Side-chain changes in a minibinder designed against a Bet v I/Major latex protein domain

The starting design was a 66-residue minibinder that laid two helices and their connecting loop against a Bet v I/Major latex protein domain-containing protein from asterids. Nothing was measured in a laboratory, and every structure and outcome described here was a computed prediction.

Target sequence: MVGRVWEEIEVKVPATEAWKLYGSLQLAKIVGEGLPNLFSRVEVVEGDGSAGTIVRVVFAPGDDEIGNREGGAIVVEEKFTVVDDERRVKEAEVVEGGYLDLGFTLYRVRLEVIEKEGKKEECMTRSTIEYELKEEAAANAASVSIEHLRAIMKLAADYLTKNYNTNN

Starting binder sequence: MTIEEKKAALYEQVIKEANEEFKKKIKEYKEKGKDIEELPQSFSFFFLVMKYLKKYQKEFEELEKQ

Computed backbone of the complex, before any changes:
């Protein structure tokens, strides 16, 4: 089974400014610090933010604690498979943990910064989840949600507009 | 039933139970006057799915032995 979910927002900064955040490890840093209800921490395991970089995401515990898992936390490792400065596209795939236990054979996040025609002081940011599931696990498509990426996009947009407006 | 069909039935049960608890959590939030967007985890359903996957871990392991 194959599926895709996505969301896109307008950000009142130039695409070049947004890409400085999205195209670097600075995004991982502000996410790990700025969303404590979603993520306990975000760590760089390997790499400098280019393709091949591995990031470990430790999710914050739920209300009722996912308590029968050892350590009490869900951990996912993602590998940056694409970081393309010209197209302003970053892709990361889950290579270890959480989603793979649910029968996903692919779980890919694509982050895009898109220029708006005729509006050089604005851009769009788009986040996409592409996934594949084993046939026997097809019901688990219901667990795919854009909500955490929506939170990341909002955090990023607030960060960008604050920094850009301060320097203008 | 084939092993694959039995696994599919287990995954469906996991999703069913996770969804039942998720609906209960949403109802509790609304009764407390909280906005559903205030759920502290955007992955609340995902975490519930992982919880119920663990509940049925032994059943999945028994199927893998066949």
């Amino acid at each position: 089974m194959v599926g895709r979910v996505w969301e896109e927002i307008e950000v009142k900064v130039p695409a070049t400014e947004a890409w400085k955040l999205y195209g670097s490890l600075q995004l991982a840093k502000i996410v790990g610090e700025g969303l404590p209800n979603l993520f306990s921490r975000v760590e760089v395991v390997e790499g400098d933010g280019s393709a091949g970089t591995i990031v470990r995401v430790v999710f914050a515990p739920g209300d009722d604690e996912i308590g029968n898992r050892e350590g009490g936390a869900i951990v996912v490792e993602e590998k940056f498979t694409v970081v393309d400065d010209e197209r302003r596209v970053k892709e990361a795939e889950v290579v270890e943990g959480g989603y793979l236990d649910l029968g996903f054979t692919l779980y890919r996040v694509r982050l895009e910064v898109i220029e708006k025609e005729g509006k050089k002081e604005e851009c769009m940011t788009r986040s996409t989840i592409e996934y594949e599931l084993k046939e026997e696990a097809a019901a688990n498509a219901a667990s795919v949600s854009i909500e955490h990426l929506r939170a990341i996009m909002k955090l990023a947009a607030d960060y960008l507009t604050k920094n850009y407006n301060t320097n203008n | 039933m084939t092993i694959e069909e039995k696994k599919a039935a287990l995954y469906e049960q996991v999703i069913k139970e996770a969804n039942e608890e998720f609906k209960k959590k949403i109802k509790e939030y609304k009764e407390k006057g909280k906005d559903i967007e205030e759920l502290p985890q955007s992955f609340s359903f995902f975490f519930l799915v992982m919880k119920y996957l663990k509940k049925y871990q032994k059943e999945f392991e028994e199927l893998e032995k066949q």

The binder's second helix supplied the hydrophobic centre of the interface. Its Phe46, Phe47, Val49, Met50 and Leu53 covered a surface that included target Phe59, Ile66, Ile74, Gly98, Tyr99 and Leu102, while its Phe45 met target Ala142 and Ser143. From the first helix, Lys7, Ala8, Tyr11 and Ile15 lay along the target between Glu136 and Asn140. In the loop, Ser42 and Phe43 reached target His148. This design was the first reference, the term used here for the best design at each point.

The variant combining p.Tyr11Trp, p.Gln41Ala and p.Phe47His showed a loss in predicted affinity. It could not be placed reliably on the target, so its contacts were unknown. Binder Phe47 had rested against target Phe59, Ile66 and Ile74, and the more polar histidine may have suited that hydrophobic patch poorly, although its effect could not be separated from those of the other mutations.

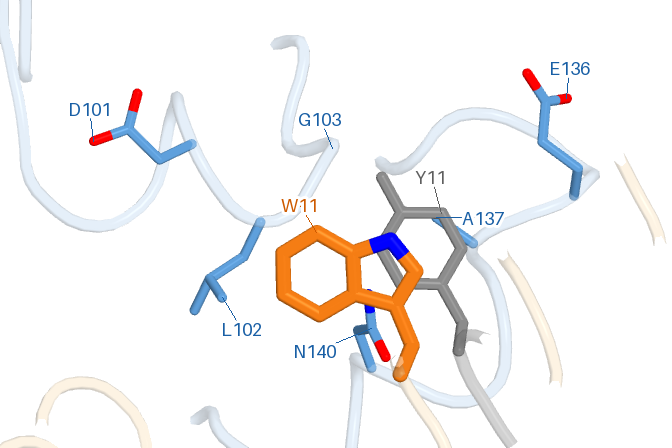
The p.Tyr11Trp site, with the old side chain in gray, the new one in orange and target residues including Leu102, Glu136 and Asn140 in blue. The close-ups each come from a single predicted structure, whose polar contacts are dashed; only those that persist from model to model count as bonds in the text.

Following p.Phe47Met and p.Lys54Arg, the binder was predicted to bind more strongly, and this variant became the reference. Its Met47 kept target Phe59 and Ile74 but released Ile66. Whereas binder Lys54 had lacked a consistent partner, Arg54 lay against target Ile74 and hydrogen-bonded to the backbone of Gly71, Gly72 and Ala73. Arginine's guanidinium group offers several donors, which suits the exposed carbonyls of a glycine-rich loop. The binder also shifted, its Ser42 leaving target Glu147 and His148 and its Phe43 leaving target Phe59, and neither mutation could be credited alone.

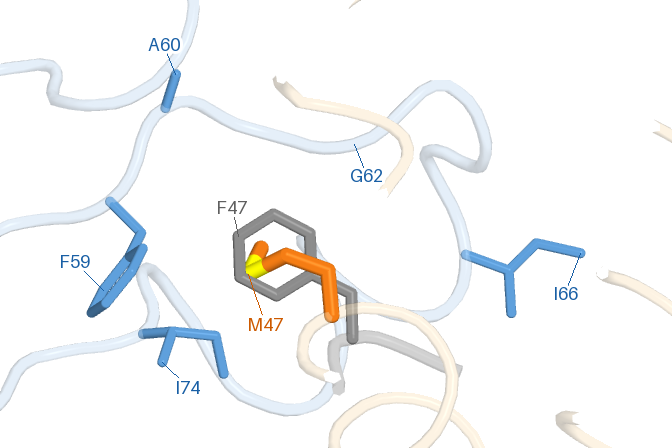
The p.Phe47Met site with target Phe59, Ile66 and Ile74.

With p.Ile15Arg and p.Arg54Asn, the binder was expected to bind less readily. It adopted a different orientation, in which binder position 15 exchanged target Ala139 and Asn140 for hydrogen bonds to the backbone of Asn37 and Pro61. Binder Asn54 bonded to target Ala142, Val144 and Ser145 instead of the glycine-rich loop. These new hydrogen bonds apparently did not compensate for the arrangement that was lost.

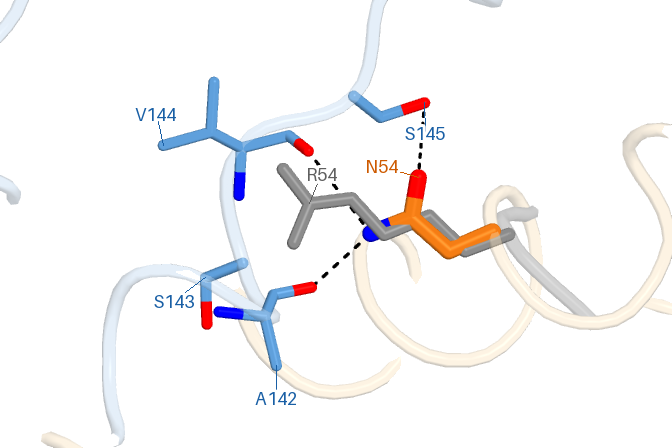
The p.Arg54Asn site with target Ala142 to Ser145, the old binder superimposed on the new pose.

The predicted result of p.Arg54Ile alone was a large setback, with no dependable binding geometry. An isoleucine side chain is short, branched and unable to donate hydrogen bonds. The result suggested that binder Arg54 mattered for its reach and its bonds to the target backbone, and that a hydrophobic group near target Ile74 was no substitute.

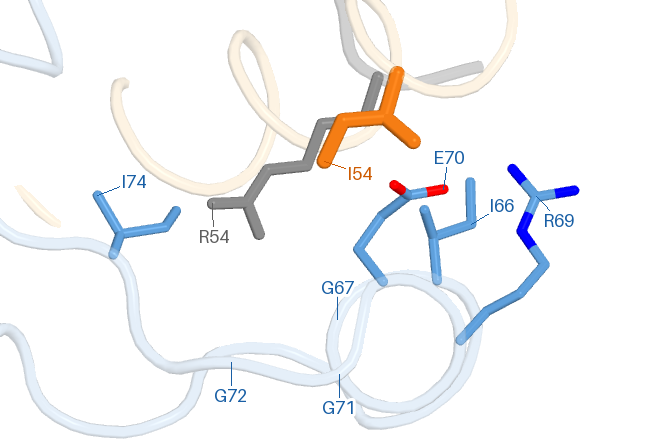
The p.Arg54Ile site with target Gly71, Gly72 and Ile74.

Variant p.Glu4Asn gave a gain in predicted affinity and was adopted as the reference. Binder Glu4, near the start of the first helix, had only grazed target Glu136, whereas Asn4 settled against it. Removing a negative charge beside a target carboxylate probably relieved repulsion and allowed the closer approach.

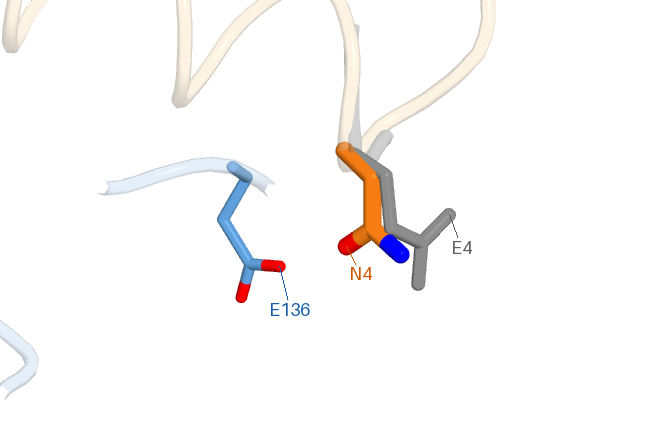
The p.Glu4Asn site with target Glu136.

After p.Asn4Gln, p.Tyr11Phe and p.Arg54Met, modelled binding was much weaker, and the binder's position was uncertain. In the reference, its Arg54 had bonded to the backbone of target Gly67, Gly72 and Ala73. Methionine retains much of arginine's length but none of its side-chain donors, a plausible cause of the decline. The longer amide at binder position 4 and the missing hydroxyl at position 11 may also have contributed.

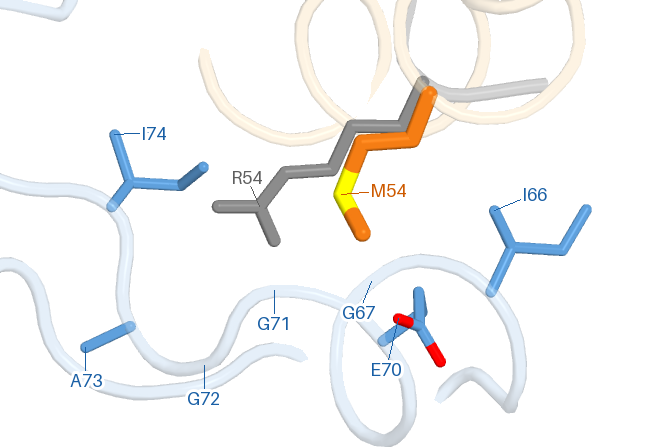
The p.Arg54Met site with target Gly67, Gly72, Ala73 and Ile74, the variant superimposed on the earlier design's pose.

Carrying p.Tyr11Trp and p.Ser42Gln, the binder was predicted to bind far less readily. Its Trp11 kept the tyrosine's partners, target Leu102, Glu136, Ala137 and Asn140. Binder position 42 moved from target Gly62 to Ser145 and Glu147, forming a hydrogen bond with the serine. Meanwhile, binder Phe46 and Met47 lost target Phe59, and binder Val49 lost target Leu102. A polar contact at the edge seemed to have come at the expense of hydrophobic packing in the centre.

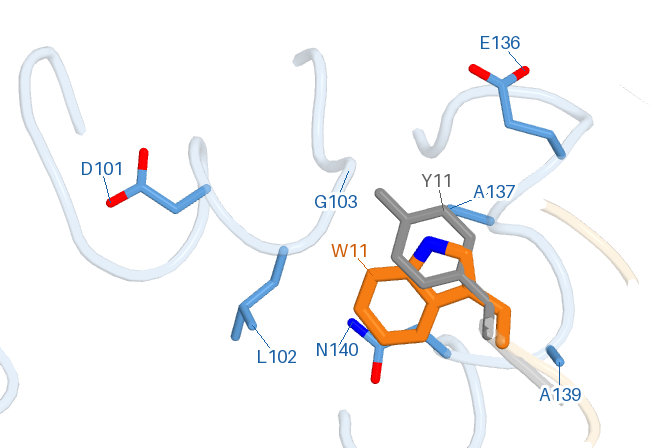
The p.Tyr11Trp site with target Leu102, Glu136, Ala137 and Asn140.

Together, p.Glu12Gln, p.Ser42Ala and p.Phe46Tyr amounted to a large computed setback, and no convincing complex emerged. Binder Glu12 and Ser42 had been peripheral, but Phe46 had sat among target Phe59, Ile74, Gly98, Tyr99 and Leu102. Burying a hydroxyl without a partner is costly, so the tyrosine was the likeliest cause, though it was not tested alone.

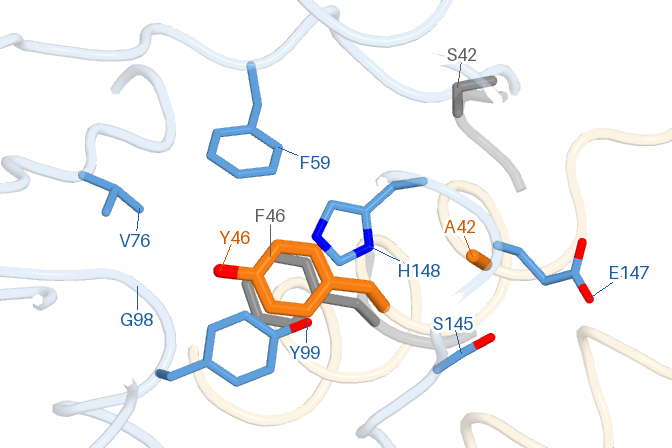
The p.Phe46Tyr and p.Ser42Ala sites with target Phe59, Gly98, Tyr99 and His148.

The variant with p.Phe45Trp and p.Lys55Ile showed a large loss in predicted affinity and had no well-defined placement. Binder Lys55 had made no lasting contact, whereas Phe45 had lain against target Ala142 and Ser143. Such small residues bring a partner close to the helix backbone, where there may have been too little room for an indole.

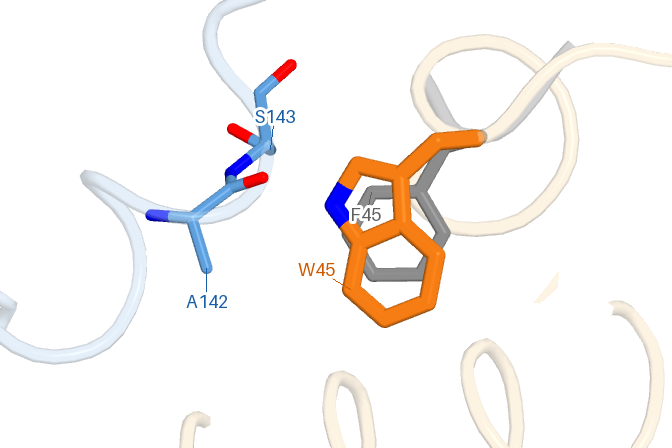
The p.Phe45Trp site with target Ala142 and Ser143.

Following p.Asn4Lys, p.Tyr11Trp and p.Lys34Gly, the binder was expected to bind much more weakly. Its Lys4 formed a salt bridge with target Glu135, but positions 4 and 11 both ceased to pack against target Glu136. Binder Val49 and Leu53 also lost target Leu102 and Asp101, respectively. Binder position 34 engaged the target in neither design, although glycine could have loosened the loop between the helices. The new salt bridge was evidently insufficient to offset the other changes.

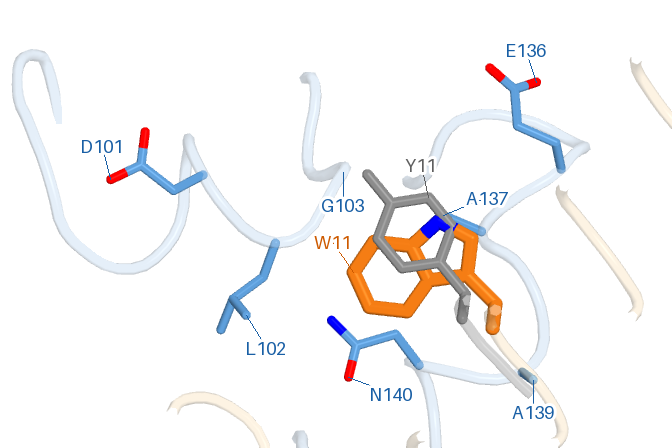
The p.Tyr11Trp site with target Leu102, Ala137, Ala139 and Asn140.

With p.Tyr11Trp, p.Phe45Met and p.Glu61Asp, the binder was predicted to bind more readily, and all three mutations were carried forward. Its Trp11 touched target Leu102, Ala137 and Asn140, its Met45 kept target Ala142 but not Ser143, and its position 61 remained outside the interface. Binder Arg54 no longer leaned on target Ile74. These contacts did not explain the gain. Since the earlier Trp11 variants had all retained Phe45, one possibility was that a flexible methionine helped accommodate the larger ring, but each of those variants had carried other mutations too.

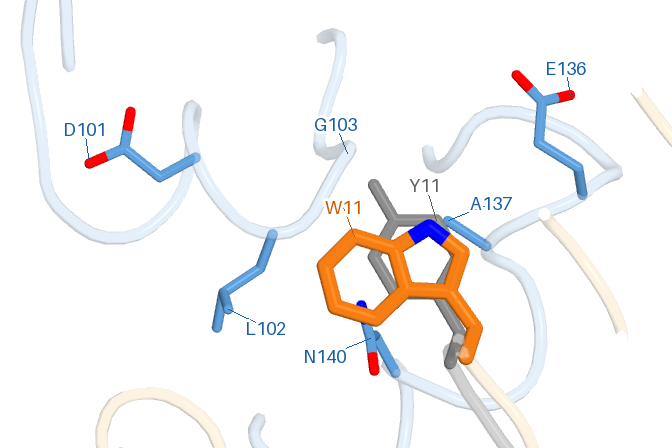
The p.Tyr11Trp site with target Asp101, Leu102, Ala137 and Asn140.

The prediction for p.Glu12Gln was an essentially neutral change, and the reference was kept. Neither side chain at this first-helix position held a steady contact, which fitted the indifference to its charge. Elsewhere, binder Lys51 came to touch target Ile66 without evident benefit.

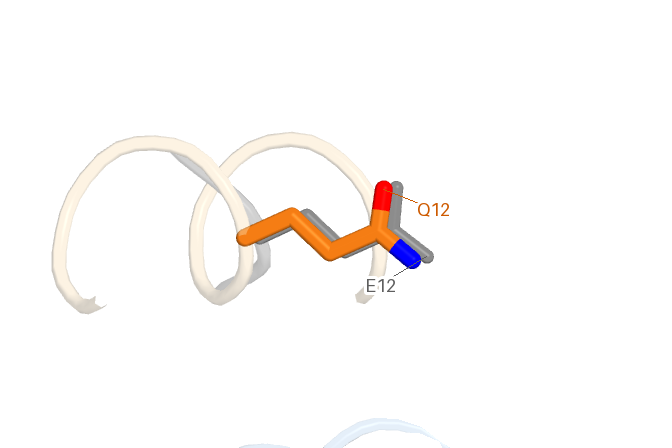
The p.Glu12Gln site, with no target residue near enough to be drawn.

The variant pairing p.Lys25Phe with p.Met45Trp gave a large loss in computed affinity and could not be positioned with confidence. The first mutation removed the charge through which binder Lys25, in the first helix, had formed a salt bridge with target Asp63. The second again put tryptophan at the position facing target Ala142. Lost charge pairing, crowding or both could have been responsible.

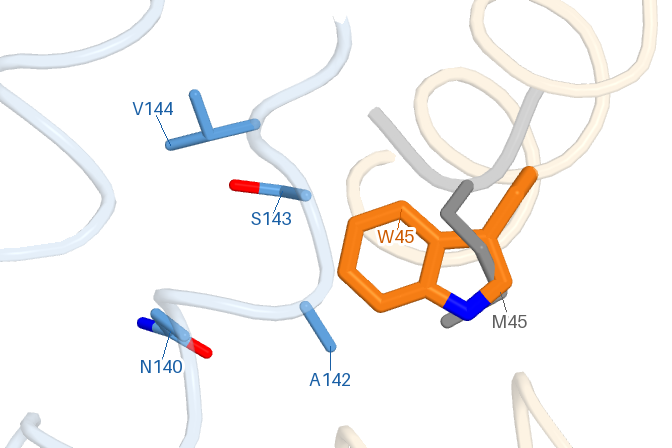
The p.Met45Trp site with target Asn140, Ala142 and Ser143, the variant superimposed on the earlier design's pose.

After p.Asn4Lys and p.Gln41Ala, predicted binding was weaker. Binder Lys4 only brushed target Glu135 and Glu136. In the binder's loop, Gln41 had skimmed target Leu35, Asn37, Leu38, His148 and Ala151, whereas Ala41 hydrogen-bonded through its backbone to target His148. Binder Ser42 and Ser44 gained hydrogen bonds to target Asn37 and His148, respectively, but binder Met50 lost target Gly98. Once more, added polar contacts around the loop accompanied a loss of central packing, which may have mattered more.

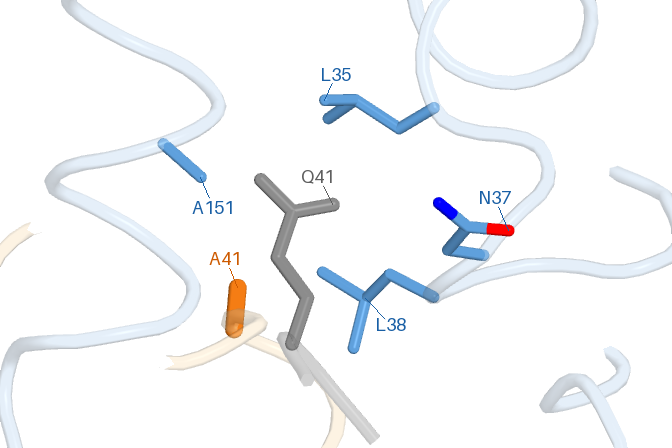
The p.Gln41Ala site with target Leu35, Asn37, Leu38 and Ala151.

Bearing p.Lys7Ile and p.Leu53Tyr, the binder was expected to bind more readily, and it replaced the reference. Its Ile7 lay against target Glu136 as the lysine had, suggesting that this contact did not require a positive charge. Binder Tyr53 kept target Leu102 and gave up Asp101, while binder Lys51 gained target Ile66. A tyrosine at the edge of a hydrophobic patch can cover a leucine while leaving its hydroxyl in water, but the contribution of each mutation remained unresolved.

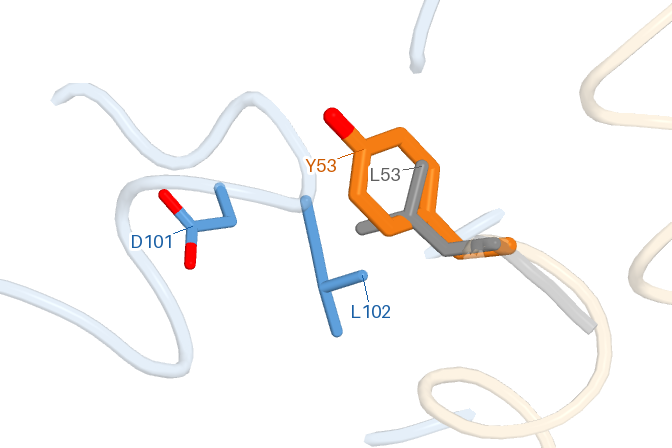
The p.Leu53Tyr site with target Asp101 and Leu102.

The combination of p.Gln41Ser and p.Tyr56His was roughly neutral in the predictions and was not retained. Binder Ser41 remained in glancing contact with target Asn37, Leu38 and His148, and binder position 56 had no regular partner before or after. Binder Ser42 gained a hydrogen bond to the backbone of target Asn37 as binder Met45 lost target Ala142, changes that were presumably minor or offsetting.

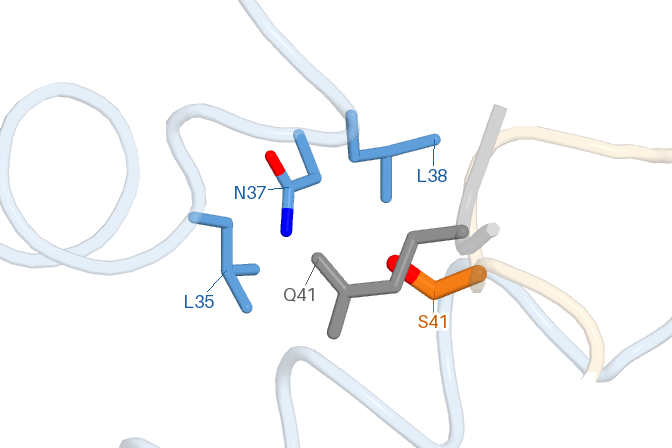
The p.Gln41Ser site with target Leu35, Asn37 and Leu38.

The variant containing p.Met45Trp, p.Met47Val and p.Arg54Ile showed a large loss in predicted affinity, with no trustworthy model of the complex. Isoleucine could not reproduce the bond from binder Arg54 to the backbone of target Gly72, and it had already been damaging alone. The bulky tryptophan, and a valine perhaps too short to reach target Phe59 and Ile74, may have added to the loss.

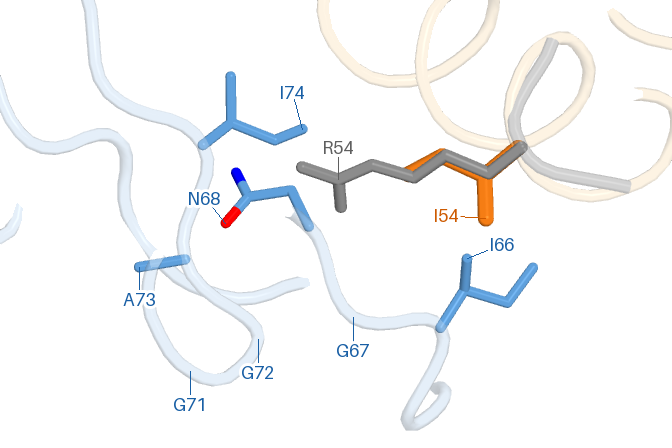
The p.Arg54Ile site with target Gly71, Gly72, Ala73 and Ile74.

Following p.Asn4Lys and p.Lys23Glu, the binder was predicted to bind about as strongly as before, so the reference stood. Its Lys4 rested on target Glu136 as asparagine had, its position 23 stayed off the interface, and its Lys51 lost target Ile66. This tolerance of Lys4 suggested that the earlier losses involving it owed more to the accompanying mutations, although the backgrounds differed.

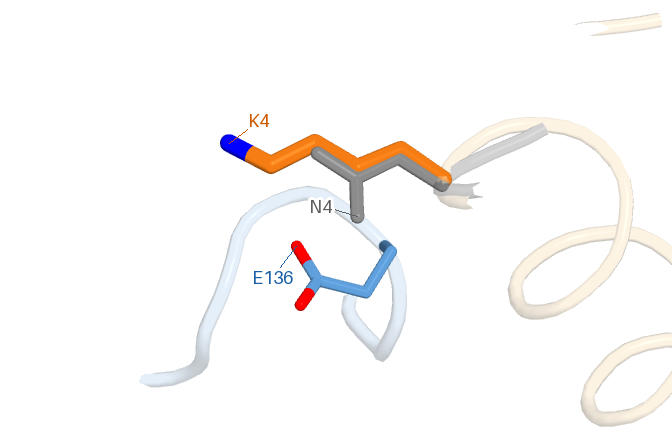
The p.Asn4Lys site with target Glu136.

The best design overall was therefore the reference established by p.Lys7Ile and p.Leu53Tyr, which also carried p.Glu4Asn, p.Tyr11Trp, p.Phe45Met, p.Phe47Met, p.Lys54Arg and p.Glu61Asp. It was predicted to bind far better than the starting design, and its interface was modelled with confidence.

Final binder sequence: MTINEKIAALWEQVIKEANEEFKKKIKEYKEKGKDIEELPQSFSMFMLVMKYYRKYQKEFDELEKQ

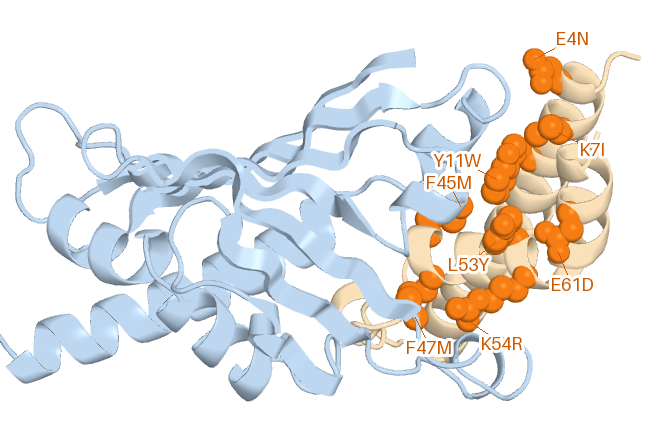
The whole final complex, with the target in pale blue, the binder in pale orange and side chains that differ from the start as orange spheres.

For this target, the predictions favored a hydrophobic helical face, formed by binder Phe46, Met47, Val49, Met50 and Tyr53, over target Phe59, Ile74, Gly98, Tyr99 and Leu102. The clearest individual preference was for arginine at binder position 54, long enough to donate hydrogen bonds to the target backbone around Gly72. On the first helix, the predictions favored a non-acidic residue at position 4 and accepted isoleucine at position 7, both beside target Glu136. The best design also placed its Trp11 and Ile15 against target Asn140, its flexible Met45 against target Ala142, and its Lys25 opposite target Asp63.

The predictions argued against replacing binder Arg54 and, on the less direct evidence of combined mutations, against tryptophan at binder position 45, more polar rings at positions 46 and 47, and glycine at position 34. Tryptophan at binder position 11 was part of a gain only alongside Met45. Added hydrogen bonds or salt bridges at the margins were not favored when the central hydrophobic packing loosened with them.